# Reading the interface of a minibinder for an SRPBCC family protein

Target, an SRPBCC family protein from Chloroflexota: MPKFEREIEIDAPVEKVWKVITDPNHWSQWFPGVEGVSNATSASVGSIVEWTSTGQTGSATIVKMEPMKYLEILTQMGDDKDSHVFKLKPSGGFFGLKDDECKVEYTLDTLMGGGILGNFVAGGNPKDAMRVKKTMHLLRKLVESL

Starting binder, 79 residues: LKYEKYLGSPEAAEFFLAIVNQFRAERDAWIAEEPDLPDEEGELDDETFRDMFKIFTGRFPGYTNLDEFIRLAKEVLAQ

The site combines a target helix spanning P126 to K141, a strand bearing K3, F4 and R6, and a loop around G123. Nonpolar F4, P126, A129 and M130 lie among positively charged R6, K127, K133, K134, R140 and K141. The binder meets them with two helices and the loop between. All structures and binding effects here are computed, and none has been tested experimentally.

Each variant is made from, and compared with, the best design so far. Edits always refer to binder residues.

## 1. W30F and K54Q

Q: Are W30F and K54Q harmful or helpful to the complex?

A: Harmful, by prediction. In the first helix, W30 lies against target M130, K133, K134 and H137. The smaller phenylalanine loses K133, and binder E34 loses its hydrogen bond to H137. Position 54 makes no lasting contact either way, so the smaller ring is the likelier cause, though it is not tested alone.

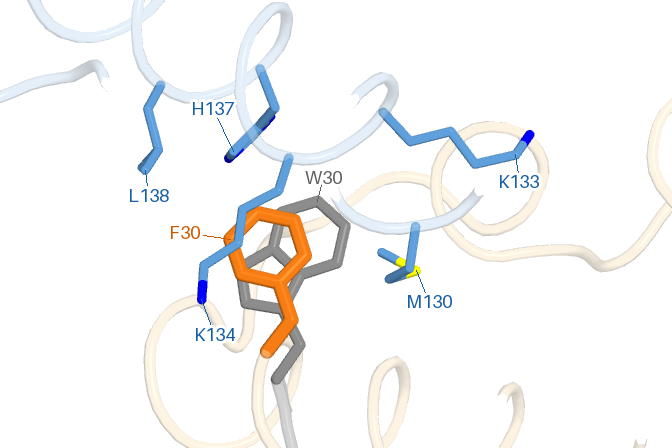
W30F near target M130, K133, K134 and H137, with the old side chain gray, the new one orange and target residues blue. Here and below, any dashes link polar atoms that lie close in one sampled model; the description keeps to bonds found in a majority of the models.

## 2. E34Q and E47F

Q: Do E34Q and E47F weaken or strengthen the binder's grip?

A: They greatly weaken the predicted grip. Loop residue E34 forms a salt bridge with target K141, and second-helix E47 forms one with target R6. Both charges disappear, which may explain why the variant has no reliable placement.

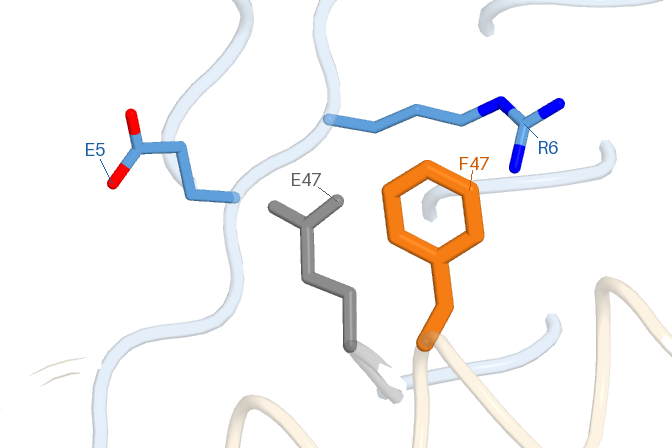
E47F near target E5 and R6.

## 3. Q22Y and M52N

Q: What do Q22Y and M52N do to the strength of the complex?

A: They are expected to weaken it sharply. First-helix Q22 rests on target P126, while second-helix M52 covers F4, P126 and A129. No dependable arrangement emerges afterward. Polar asparagine probably suits this nonpolar patch poorly, though the bulky tyrosine could also contribute.

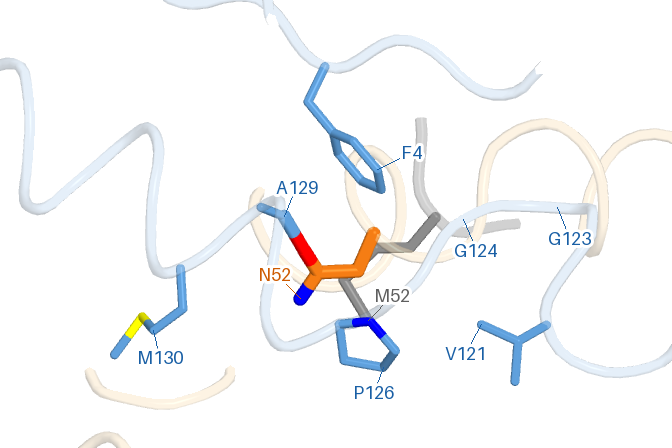
M52N near target F4, P126 and A129.

## 4. E26S and E34H

Q: What is the predicted binding consequence of E26S with E34H?

A: Improvement. In the first helix, S26 gives up target K127, keeps M130 and hydrogen-bonds to K134. H34 drops the glutamate's links to target H137 and K141 and only grazes L138. The binder shifts, bringing its W30, L44 and D51 against target L138, M130 and A129, respectively. This repositioning may outweigh the lost contacts. Both edits carry forward.

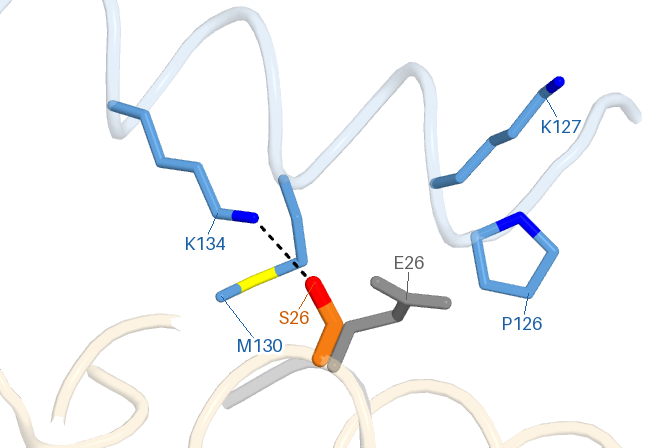
E26S near target K127, M130 and K134.

## 5. F15Y and K54Q

Q: Weaker or stronger: the binder with F15Y and K54Q?

A: Far weaker, as modeled. Second-helix K54 now hydrogen-bonds to the backbone of target K3, while first-helix F15 has no persistent partner. The variant cannot be placed reliably, and these contacts do not explain so large a loss.

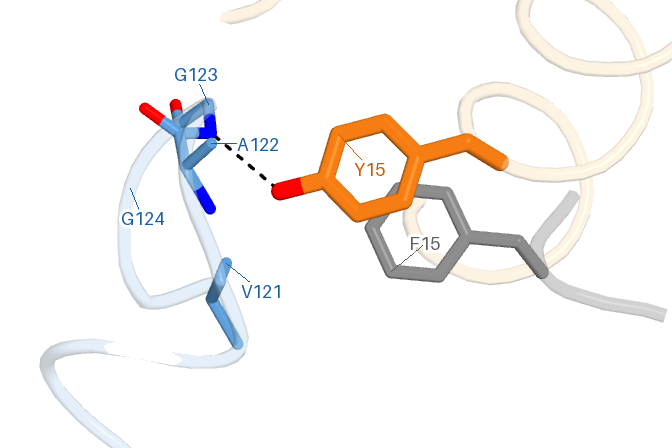
F15Y near target V121, A122 and G123.

## 6. I19T and D51E

Q: Do I19T and D51E harm or help the complex?

A: They are predicted to harm it severely. First-helix I19 just brushes target P126, and second-helix D51 fits against F4 and A129. The variant's position is uncertain. A longer acid may crowd that spot, or threonine may destabilize its helix.

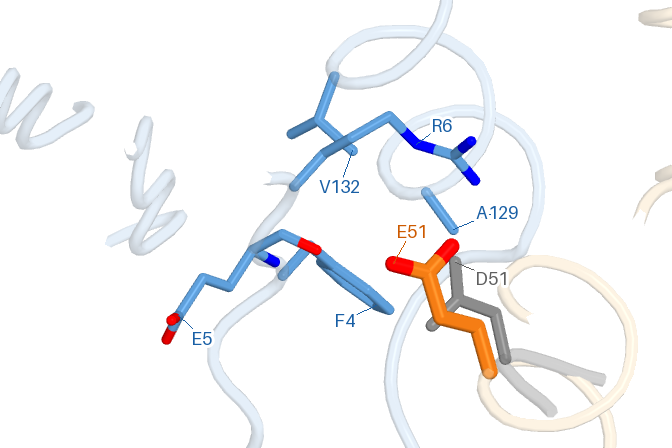
D51E near target F4, R6 and A129.

## 7. T48D and F53Y

Q: Do T48D and F53Y loosen or tighten the grip?

A: Neither; the computed grip is essentially unchanged. In the second helix, D48 replaces a hydrogen bond to target R6 with salt bridges to R6 and K133, while position 53 stays without a regular contact. Losses elsewhere, including binder E41's bridge to target R140, may cancel the gain. Neither edit is kept.

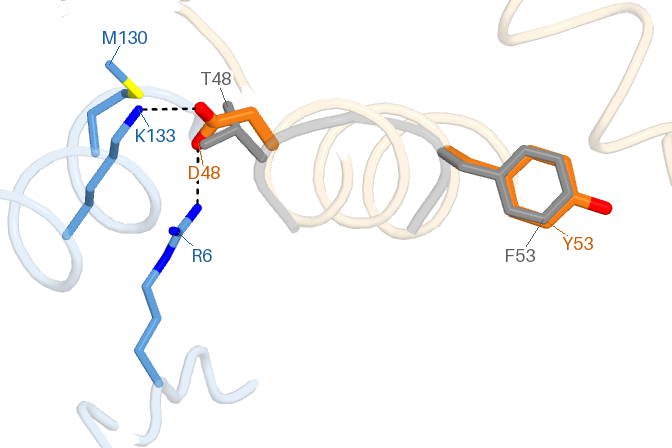
T48D and F53Y, shown with target R6, M130 and K133.

## 8. E47D and T48S

Q: How do E47D and T48S affect the strength of the complex?

A: Its predicted strength falls steeply. Binder E47 and T48 both hold target R6, by salt bridge and hydrogen bond respectively. The smaller replacements keep similar chemistry but yield no trustworthy arrangement, suggesting that reach and shape matter here.

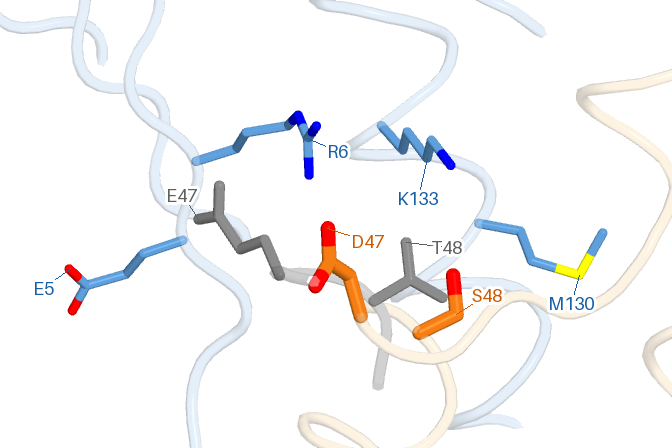
T48S and E47D near target E5, R6 and K133.

## 9. Q22S and E41I

Q: In brief, what is the binding consequence of Q22S with E41I?

A: A large predicted decline. Loop residue E41 hydrogen-bonds to target H137 and pairs with R140. Isoleucine lies against K133, K134 and H137 but can make neither bond. S22 scarcely reaches target P126, and the binder shifts, pulling its S26 off M130 and K134. The new packing apparently cannot repay these losses.

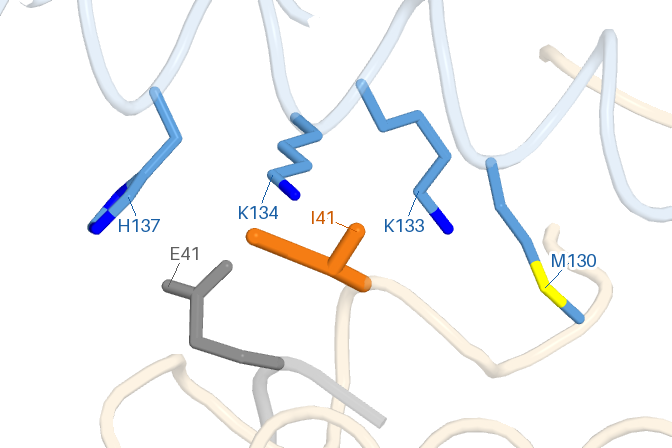
E41I near target K133, K134 and H137, with the old binder overlaid on the variant's pose.

## 10. E41W and K54I

Q: Is binding weaker or stronger with E41W and K54I?

A: Much weaker, by prediction, with no clear docking position. Tryptophan cannot reproduce E41's salt bridge to target R140, and isoleucine's side chain cannot hydrogen-bond to the target K3 backbone. Either loss could matter.

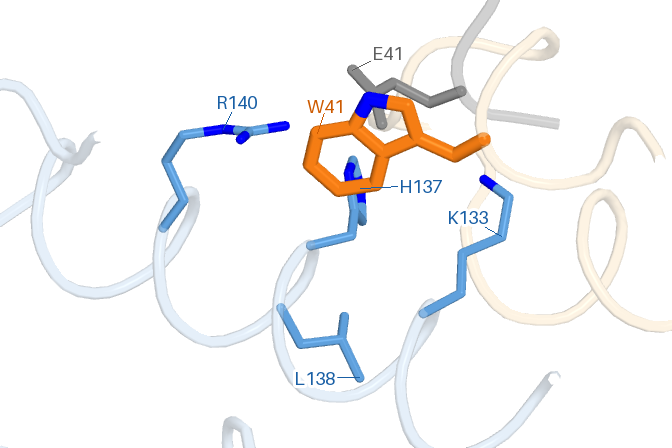
E41W overlaid on the earlier pose, near target K133, H137 and R140.

## 11. E41G and D51L

Q: Are E41G and D51L harmful or helpful?

A: Very harmful in the model, which finds no convincing fit. Glycine removes the side chain that holds target H137 and R140 and may loosen the loop. Leucine could suit target F4 and A129, but it removes another acid facing a positive site.

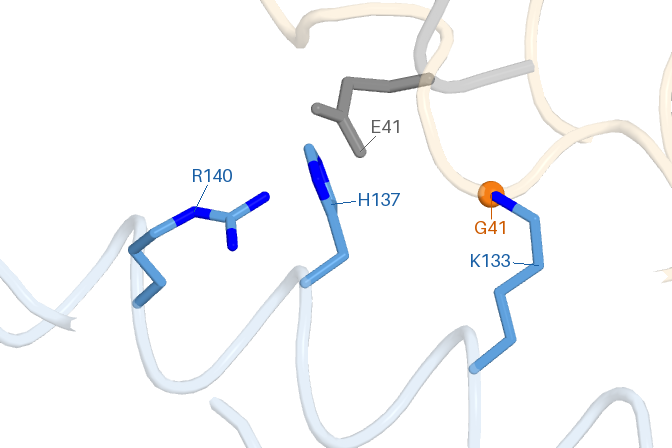
E41G overlaid on the earlier pose, near target K133, H137 and R140.

## 12. H34E and E47D

Q: Do H34E and E47D weaken or strengthen the grip?

A: They weaken the expected grip greatly. E34 regains target H137 and K141, but the binder shifts, separating its S26 from K134 and its L44 from M130. D47 loses target R6, plausibly because aspartate is too short.

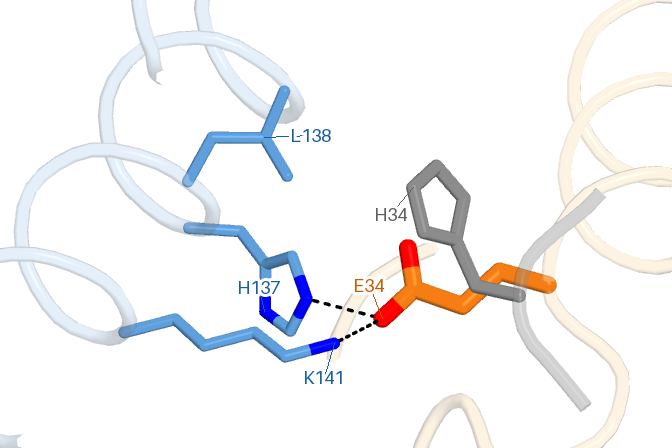
H34E near target H137, L138 and K141.

## 13. R27M and D45Y

Q: What do R27M and D45Y do to the complex's strength?

A: They sharply reduce its computed strength, leaving the binder's placement unresolved. First-helix R27 only skims target M130, whereas loop residue D45 forms a salt bridge with R6. Losing that acid is the more obvious suspect, but the edits are not separated.

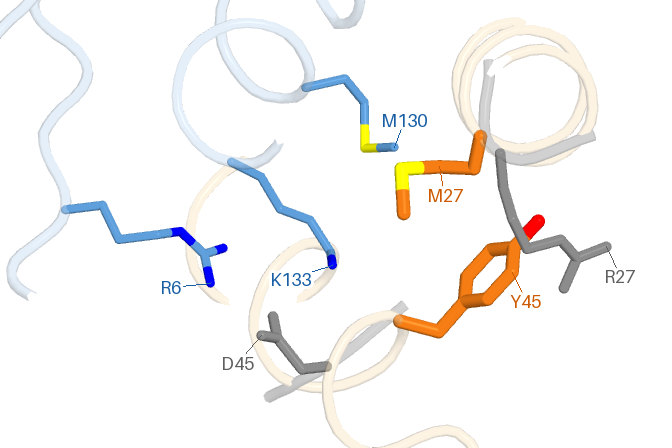
R27M and D45Y overlaid on the earlier pose, near target R6, M130 and K133.

## 14. Q22A and H34E

Q: Briefly, what follows for binding from Q22A with H34E?

A: A steep predicted decline. A22 still touches target P126. E34 again engages target H137 and K141, and again the binder shifts, here breaking hydrogen bonds from its S26 to K134 and its E41 to H137. Glutamate at 34 may therefore draw the binder into a less favorable position.

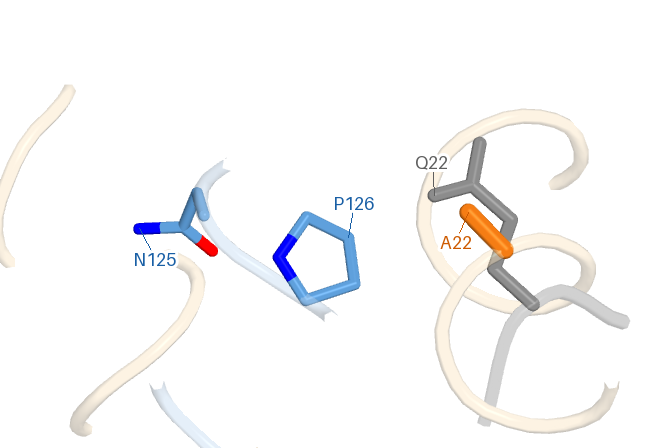
Q22A near target N125 and P126.

## 15. S26E and K54Q

Q: Weaker or stronger: the binder with S26E and K54Q?

A: Stronger, as predicted. Restored E26 lies against target K127 and M130 and forms a salt bridge with K134. Q54 hydrogen-bonds to the backbones of both target K3 and G123, a role suited to an amide. K54Q also appears in two poorer variants, so any benefit may depend on its partners. Both edits carry forward.

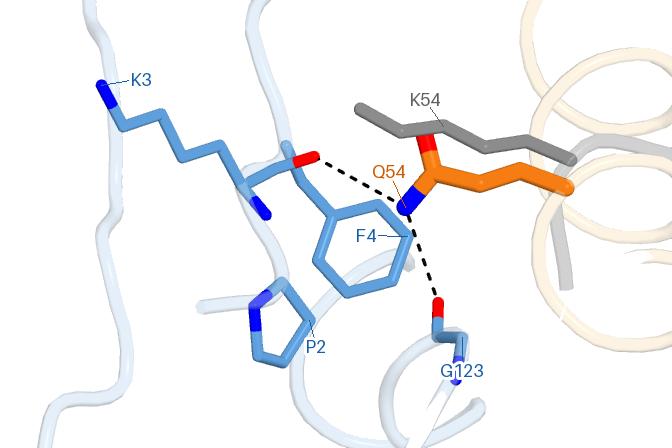
K54Q near target K3, F4 and G123.

## 16. Q22E and E41D

Q: Do Q22E and E41D harm or help the complex?

A: They are predicted to harm it greatly, and no reliable arrangement remains. E22 puts a charge where glutamine meets nonpolar target P126. D41 keeps its charge but may fall short of target H137 and R140.

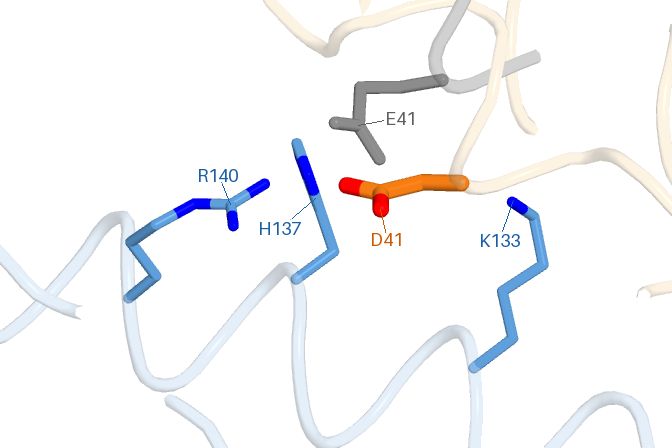
E41D overlaid on the earlier pose, near target K133, H137 and R140.

## The final design and the target's preferences

The best design overall is variant 15: LKYEKYLGSPEAAEFFLAIVNQFRAERDAWIAEHPDLPDEEGELDDETFRDMFQIFTGRFPGYTNLDEFIRLAKEVLAQ

It is predicted to bind far better than the start. Because position 26 returns to glutamate, it differs only by E34H and K54Q.

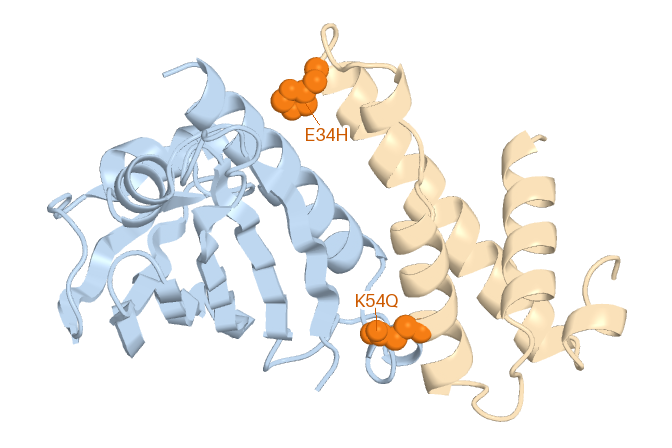
The final complex, with the target pale blue, the binder pale orange and side chains that differ from the start as orange spheres.

The predictions favor nonpolar packing surrounded by acids. Binder Q22, F23, L44 and I55 cover the target's F4, P126, A129 and M130 patch, while the large W30 ring spans K133, K134 and H137. Among the binder's acids, E26 pairs with target K134, D36 with K141, E41 with R140, and D45 with R6 and K133. Binder E47, T48 and D51 also gather around R6.

The favored combination has histidine at 34, despite its scant contact, and glutamine at 54 to reach the target backbone. Paired edits leave individual blame uncertain, but the predictions argue against shortening or neutralizing E41 and E47, removing the acid at 45, shrinking W30, or putting a small polar residue at 52.